Designing a minibinder against a DUF5946 family protein

A surface that mixes aromatic rings with charged and polar groups poses a chemical problem: a binder must cover the greasy parts without cutting polar atoms off from water and leaving them unpaired. The target here, a DUF5946 family protein from Paracoccaceae, offers such a site, built mostly from helices. The starting binder has 86 residues and three helices. All structures and binding effects described here are computed, not measured.

Target sequence: MSVCPGCLGRFADIEGPVHAYLKGSAGCWARFGQALALQYSDHRYWPTHQLLTDAYSLQHSPGDDLRARRSARVHLAALYAQIHLGQSEARLVALRKALSDPALADLPTVWPVPSVSIAEIDISEPARHLHSVERFARAVLSDWLDYHSIAAQLCKV

Starting binder: MDDDDEFLERAFSYIYKFAQSMIFLFFSDLDDEEFEEALRYLIRVIKKELKRDNVKDVESLFRFFKENRQKLFDIAEELDDDYPER

Here is the predicted structure of the unmutated complex.
């Protein structure tokens, strides 16, 4: 077992691929990949796909890398919009496109301490999976509480 | 609508959503035009891979995505190299 530097979760100590600019261990990335493979294998797992990807990406975006900081901006706003504003899939696509603008300010560089990891995602059956993703996403957004006013403002674009 | 039509619609929807999610996972800085270009490209590549692997039904599609997830992620990362100033 090793500790993921992005989320501080404990995962298998393996060699393998990682994301190009998101901060995380190969074990964490592999566990996230298992959750994605499950979601892509059966439409019943799909309804929380955007929550999962936005929450995971936000949680693993800390760092000085410009792309990671822009990723955090996009995923924070998208996660906030889903959880607090109940926005439609079409609106979330438009929002993500608008937030890609390099003229927009990057998020501050003080990152919250993560309270959960991808290990909390249940991969056994659809109903349990969906509930675990919602809990994970809400916990990640809660970790970013100091940024909620910024997130709300970003969702107005 | 017969079973073949329903399957084709469902498979297309999955391919579309899969490509879209890869864009949002690997690209956070594409404008509208770049997004649509990336989406069309990823859909085309995924379809090419599905044809090469002779994927013809939903169970085979699910198996393809499960077994090829990392390969598809690598394709998305390679696409990133094609956009200047990223």
């Amino acid at each position: 077992m090793s500790v993921c530097p992005g989320c501080l979760g404990r995962f298998a100590d393996i060699e393998g691929p990682v994301h190009a600019y998101l901060k995380g261990s190969a074990g964490c990335w592999a566990r996230f990949g298992q959750a994605l493979a499950l979601q892509y294998s059966d439409h019943r797992y799909w309804p929380t796909h955007q929550l999962l990807t936005d929450a995971y990406s936000l949680q693993h975006s800390p760092g000085d890398d410009l792309r990671a900081r822009r990723s955090a901006r996009v995923h924070l706003a998208a996660l906030y919009a889903q959880i607090h504003l109940g926005q439609s899939e079409a609106r979330l696509v438009a929002l993500r496109k608008a937030l890609s603008d390099p003229a927009l300010a990057d998020l501050p560089t003080v990152w919250p301490v993560p309270s959960v990891s991808i290990a909390e995602i249940d991969i056994s059956e659809p109903a349990r999976h969906l509930h675990s993703v919602e809990r994970f996403a809400r916990a990640v957004l809660s970790d970013w509480l100091d940024y909620h006013s910024i997130a709300a403002q970003l969702c107005k674009v | 609508m017969d079973d073949d039509d329903e399957f084709l619609e469902r498979a297309f929807s999955y391919i579309y959503k899969f490509a879209q999610s890869m864009i949002f996972l690997f690209f956070s800085d594409l404008d509208d035009e770049e997004f649509e270009e990336a989406l069309r490209y990823l859909i085309r590549v995924i379809k090419k891979e599905l044809k090469r692997d002779n994927v013809k039904d939903v169970e085979s599609l699910f198996r393809f995505f499960k077994e090829n997830r990392q390969k598809l992620f690598d394709i998305a990362e390679e696409l990133d190299d094609d956009y200047p100033e990223r």

Each mutant is made from the running best and compared with it. Replacements always refer to binder residues.

The first mutant, E77Q, alters a glutamate in the third helix that only grazes target V18, H19 and A20. It ranks higher and becomes the running best. Q77 hydrogen-bonds to the backbone of target A20, plausibly because an amide can donate a hydrogen bond where a carboxylate cannot.

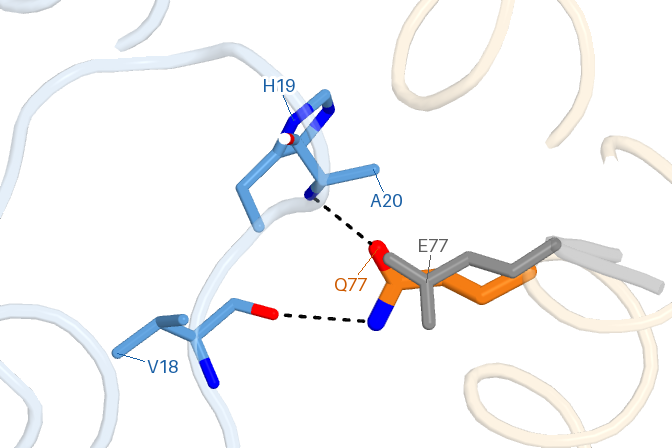
E77Q beside target V18, H19 and A20, with the old side chain gray, the new one orange and target residues blue. Here and below, any dashes link polar atoms that lie close in one sampled model; a bond that most other predictions lack is treated as absent in the text.

In F35E+F73V+R86K, the original F35 rests on target K97, F73 rests on target L36, and R86 brushes target R70. Predicted binding is reduced. None of the new residues keeps a steady contact, and the binder shifts. Losing the aromatic rings is a likely cause, though their effects cannot be separated.

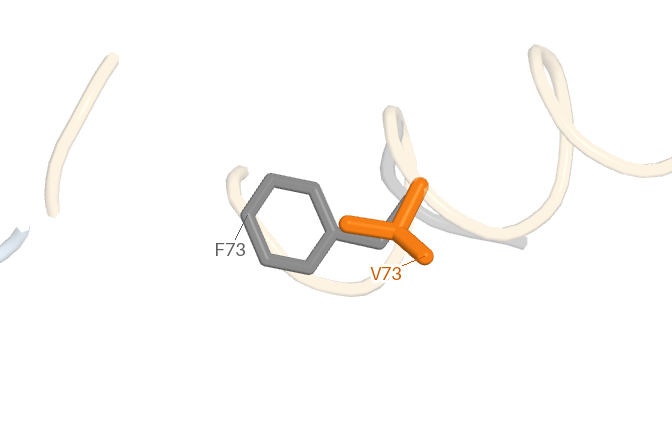
F73V, with the old binder laid onto the new pose and no target residue near enough to draw.

D32Y replaces a second-helix aspartate at the fringe of target K97. The mutant ranks far lower. Y32 lies against that lysine, while binder F24 loses contact with it. Giving up a negative charge near target R96 and K97 may cost more than the ring returns.

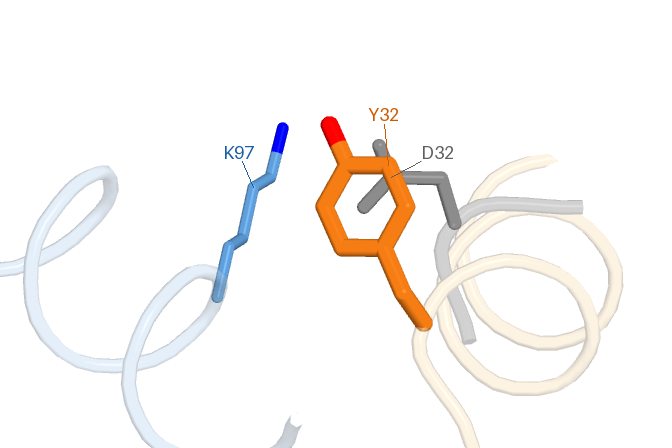
D32Y next to target K97.

F26Y adds a hydroxyl to a first-helix ring that sits against target H19 and W29. It is expected to hurt. The ring keeps both neighbors, but binder Q77 loses its bond to target A20. The hydroxyl finds no evident partner, which may make it costly to bury.

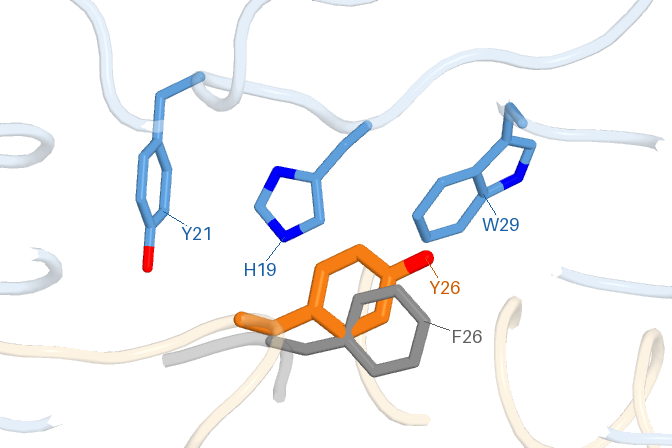
F26Y among target H19, Y21 and W29.

F26Y+D29E+F62R combines that replacement with changes to D29, salt-bridged to target R67, and F62, which contacts target Y40, D42, H43 and W46. It ranks worse. E29 trades its salt bridge for contact with target R70 and S100. R62 pairs with target D42 and bonds to the S41 backbone, but approaches the like-charged R44. F26Y is already unfavorable alone, so the others' share is unclear.

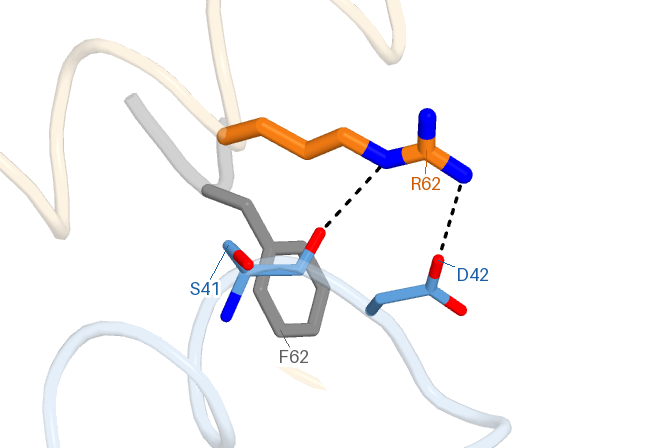
F62R near target S41 and D42, with the old binder laid onto the new pose.

F24M swaps a first-helix ring that lies on target R96 and K97 and bonds through its backbone to target H75. Predicted binding is greatly reduced. M24 keeps the bond and touches target H75 and R96, but leaves K97. A flexible chain probably fills this space less well than a flat ring.

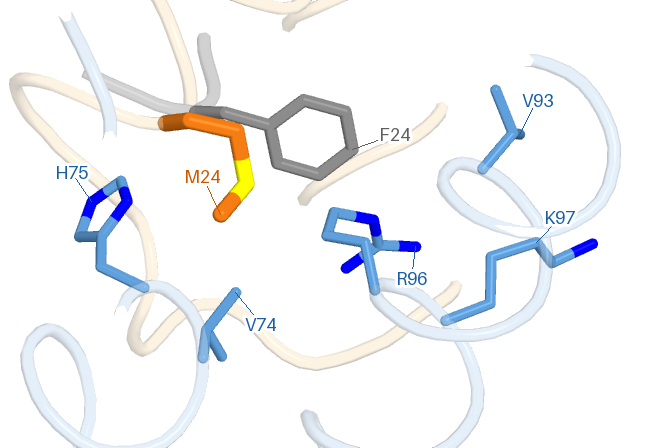
F24M with target V74, H75, V93, R96 and K97.

F73P puts proline in the third helix, where phenylalanine leans on target L36. It ranks far worse, and no reliable bound arrangement emerges. Proline removes the ring and lacks the backbone NH that a helix needs, so it probably harms both interface and fold.

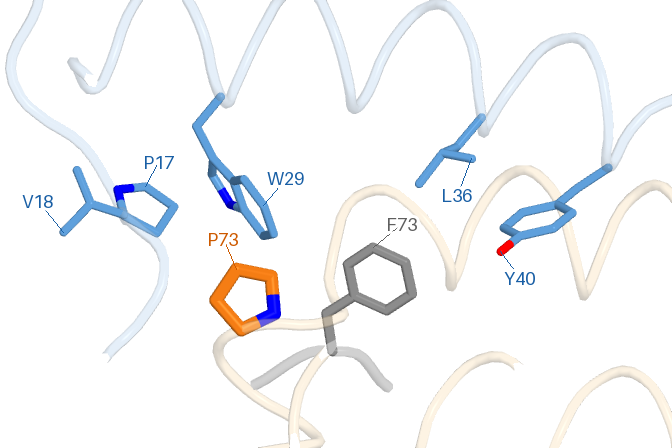
F73P laid onto the earlier design's pose, with target P17, V18, W29, L36 and Y40.

F62Y modifies the third-helix ring that meets target Y40, D42, H43 and W46. It is expected to help and is carried forward. Y62 settles against target S41 and H43, while binder Q70 reaches target P17 and binder F73 reaches target W29. Tyrosine may suit this polar patch, although no new hydrogen bond explains the gain.

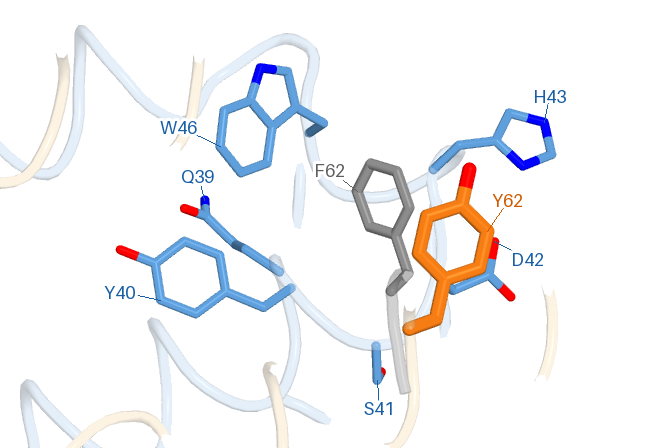
F62Y beside target Q39, Y40, S41, D42, H43 and W46.

F27G+R69H+F73L changes F27, which skims target Y21 and R67; R69, which bonds to the target G33 backbone and lies along L36 and Y40; and F73, now against target W29, L36 and Y40. The mutant ranks lower. G27 stays marginal and H69 keeps the backbone bond, but L73 makes only glancing contact. Thinner cover over target L36 is a plausible cause.

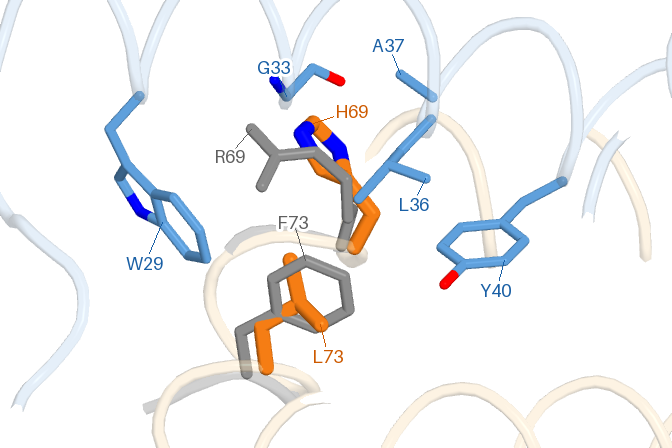
R69H and F73L with target W29, G33, L36, A37 and Y40.

In K17Q+F18T+L30I, K17 starts out grazing target W46 and E89, F18 rests on target Y40, and L30 grazes target S100. Predicted binding is reduced. T18 still meets target Y40 and the other two remain peripheral, while binder D29 loses its salt bridge. Threonine may be too small and polar here, but it is not tested alone.

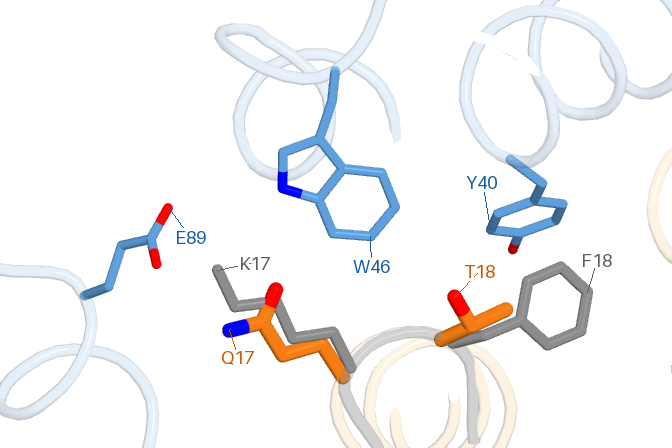
F18T and K17Q near target Y40, W46 and E89.

Y14F+L25S+F73Q alters Y14, which bonds to the target Y40 backbone and touches W46; L25, which sits on target F32 and bonds through its backbone to H19; and F73, on target W29, L36 and Y40. It ranks far lower, with no dependable model of the complex. Removing a hydroxyl while making two hydrophobic positions polar probably strips away too much at once.

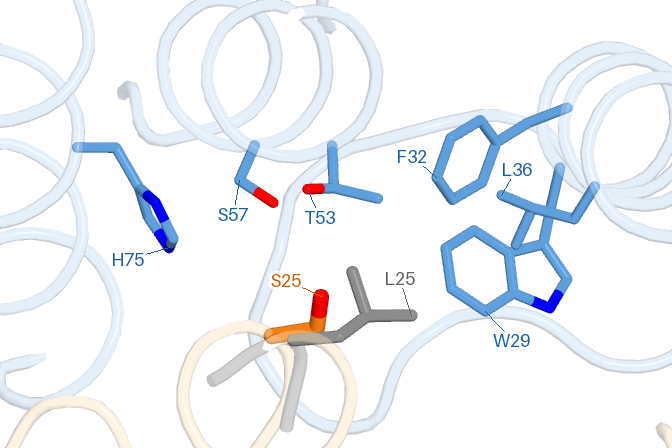
L25S with target W29, F32, L36, T53, S57 and H75.

F18I+F24Y+K66S changes F18, on target Y40; F24, on target V93 and R96 with a backbone bond to H75; and K66, on target A37 and S41. Predicted binding is improved, and this becomes the running best. I18 touches target Y40 and W46, and S66 bonds to the target A37 backbone. Y24 nestles among target Q50, T53, V74, H75 and R96 and hydrogen-bonds to D54. A ring with a partnered hydroxyl seems well suited there, though the credit belongs to the whole set.

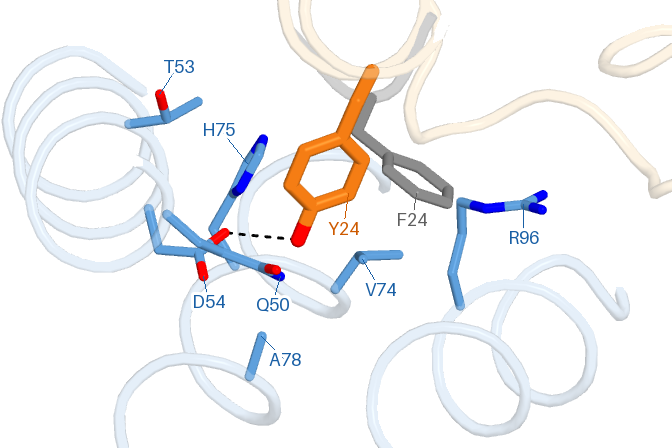
F24Y among target Q50, T53, D54, V74, H75, A78 and R96.

F26Y is tried on this new background, where F26 contacts target H19 and W29 and makes backbone bonds to target Y21 and R67. It ranks worse. Y26 keeps the ring contacts but drops the bond to Y21. Again the hydroxyl appears to have no partner to repay its burial.

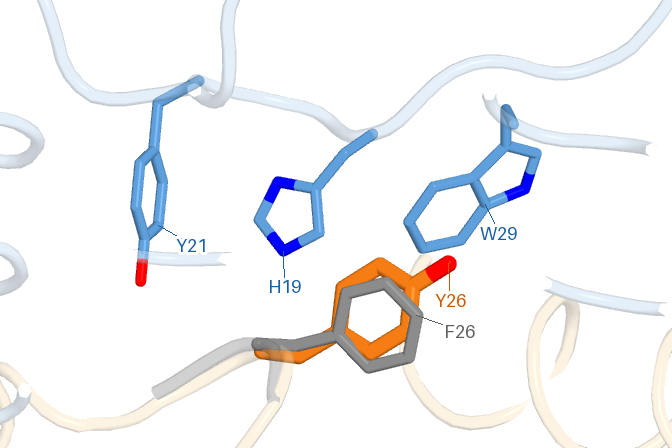
F26Y beside target H19, Y21 and W29.

L30A trims a loop leucine that only brushes target S100. Predicted binding is essentially unchanged, and the running best stays. A30 remains at the edge of target R96 and S100, suggesting that this side chain contributes little.

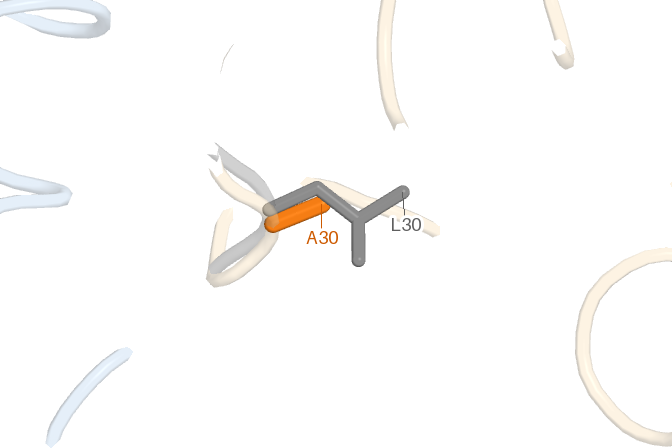
L30A, with no target residue close enough to draw.

F35Y+F65L+Q70W alters F35, on target R96; F65, on target Y40; and Q70, which touches target P17 and hydrogen-bonds to W29. It is expected to hurt badly. Y35 bonds to target R96 and L65 still meets Y40. W70 contacts target P17, W29 and A30 but forfeits the hydrogen bond. Its bulk may disturb the fit, though any of the three could be responsible.

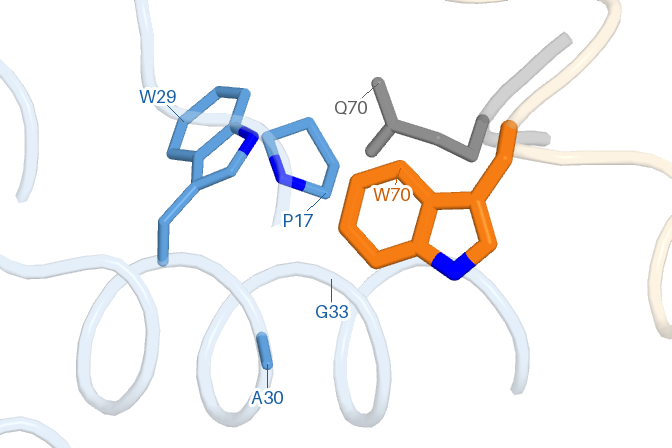
Q70W against target P17, W29, A30 and G33.

I18M replaces the isoleucine lying on target Y40 and W46. It ranks about level and is not kept. M18 touches the same rings, so hydrophobic character seems to matter more here than exact shape.

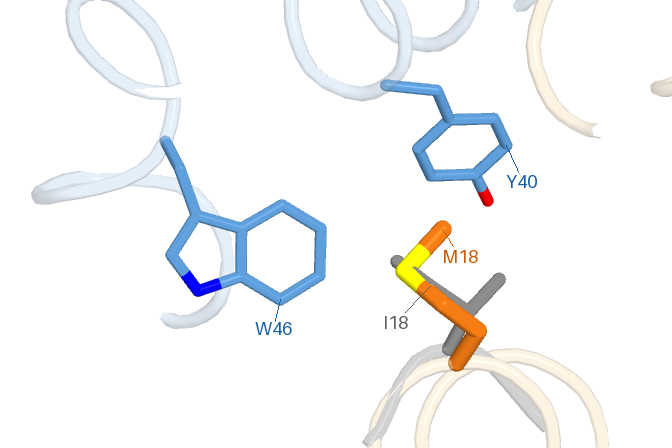
I18M with target Y40 and W46.

In S28P+D81K+P84D, the loop residue S28 hydrogen-bonds to target S71 and H75 and touches V74, while D81 and P84 have no lasting target contact. Predicted binding is about the same, so the set is not adopted. P28 rests against those same residues, K81 stays clear, and D84 just reaches target R67. Packing may offset the lost hydrogen bonds.

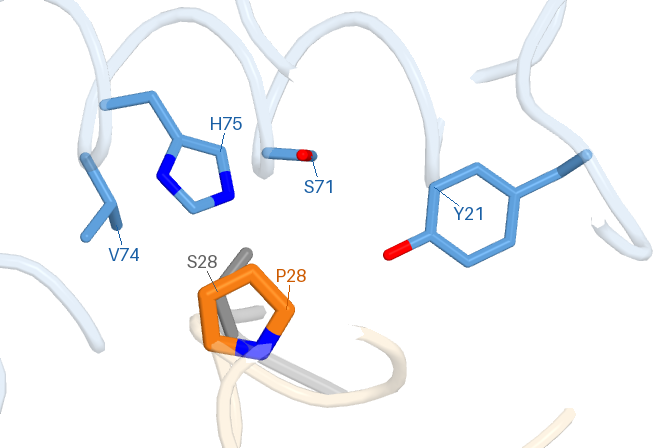
S28P near target Y21, S71, V74 and H75.

F73L, now alone, replaces the ring that lies on target W29 and L36. It ranks lower. L73 hardly reaches either residue, suggesting that hydrophobicity is not enough without phenylalanine's length and broad face.

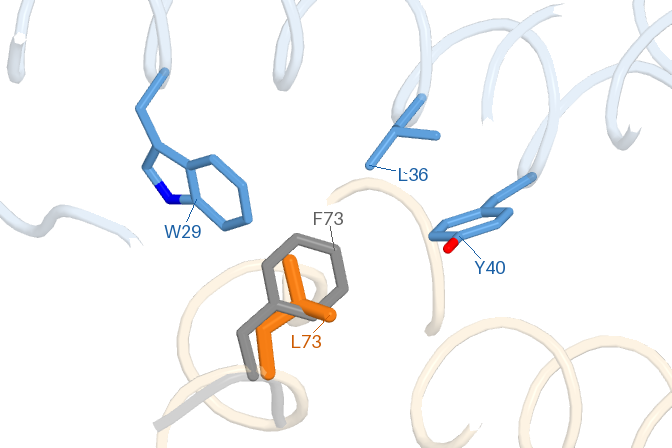
F73L with target W29, L36 and Y40.

The best design overall carries F18I+F24Y+F62Y+K66S+E77Q. It ranks far higher than the start, and its interface is predicted with confidence.

Final binder: MDDDDEFLERAFSYIYKIAQSMIYLFFSDLDDEEFEEALRYLIRVIKKELKRDNVKDVESLYRFFSENRQKLFDIAQELDDDYPER

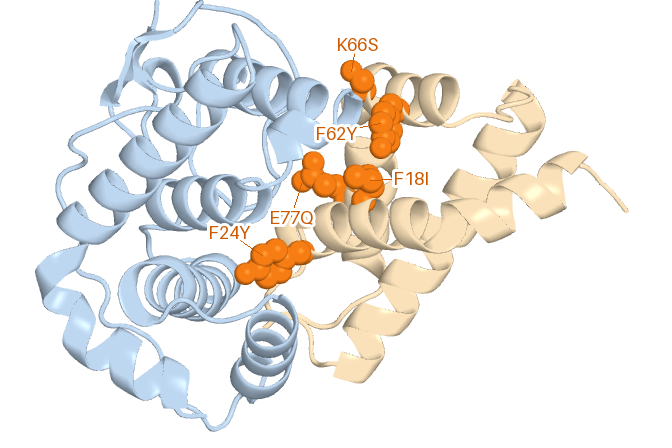
The final complex, with the target pale blue, the binder pale orange and side chains that differ from the start as orange spheres.

The predictions favor hydrophobic cover for target H19, W29, F32 and L36, supplied by binder L25, F26 and F73, with phenylalanine preferred at both 26 and 73. They favor a ring at binder 24, where tyrosine can reach target D54, and tyrosine at binder 62, beside target S41. Binder 18 accepts isoleucine or methionine against target Y40 and W46.

Around this core, the favored design bonds to the target backbone through binder Y14, S66, R69 and Q77, of which only Q77 is tested alone. Binder D29, D32 and D80 face the target's basic R67, R96 and K97. Binder loop position 30 appears tolerant, and 28 may be too. The predictions argue against an unpartnered hydroxyl at binder 26, methionine at 24, trading the charge at 32 for a ring, and smaller or helix-breaking residues at 73.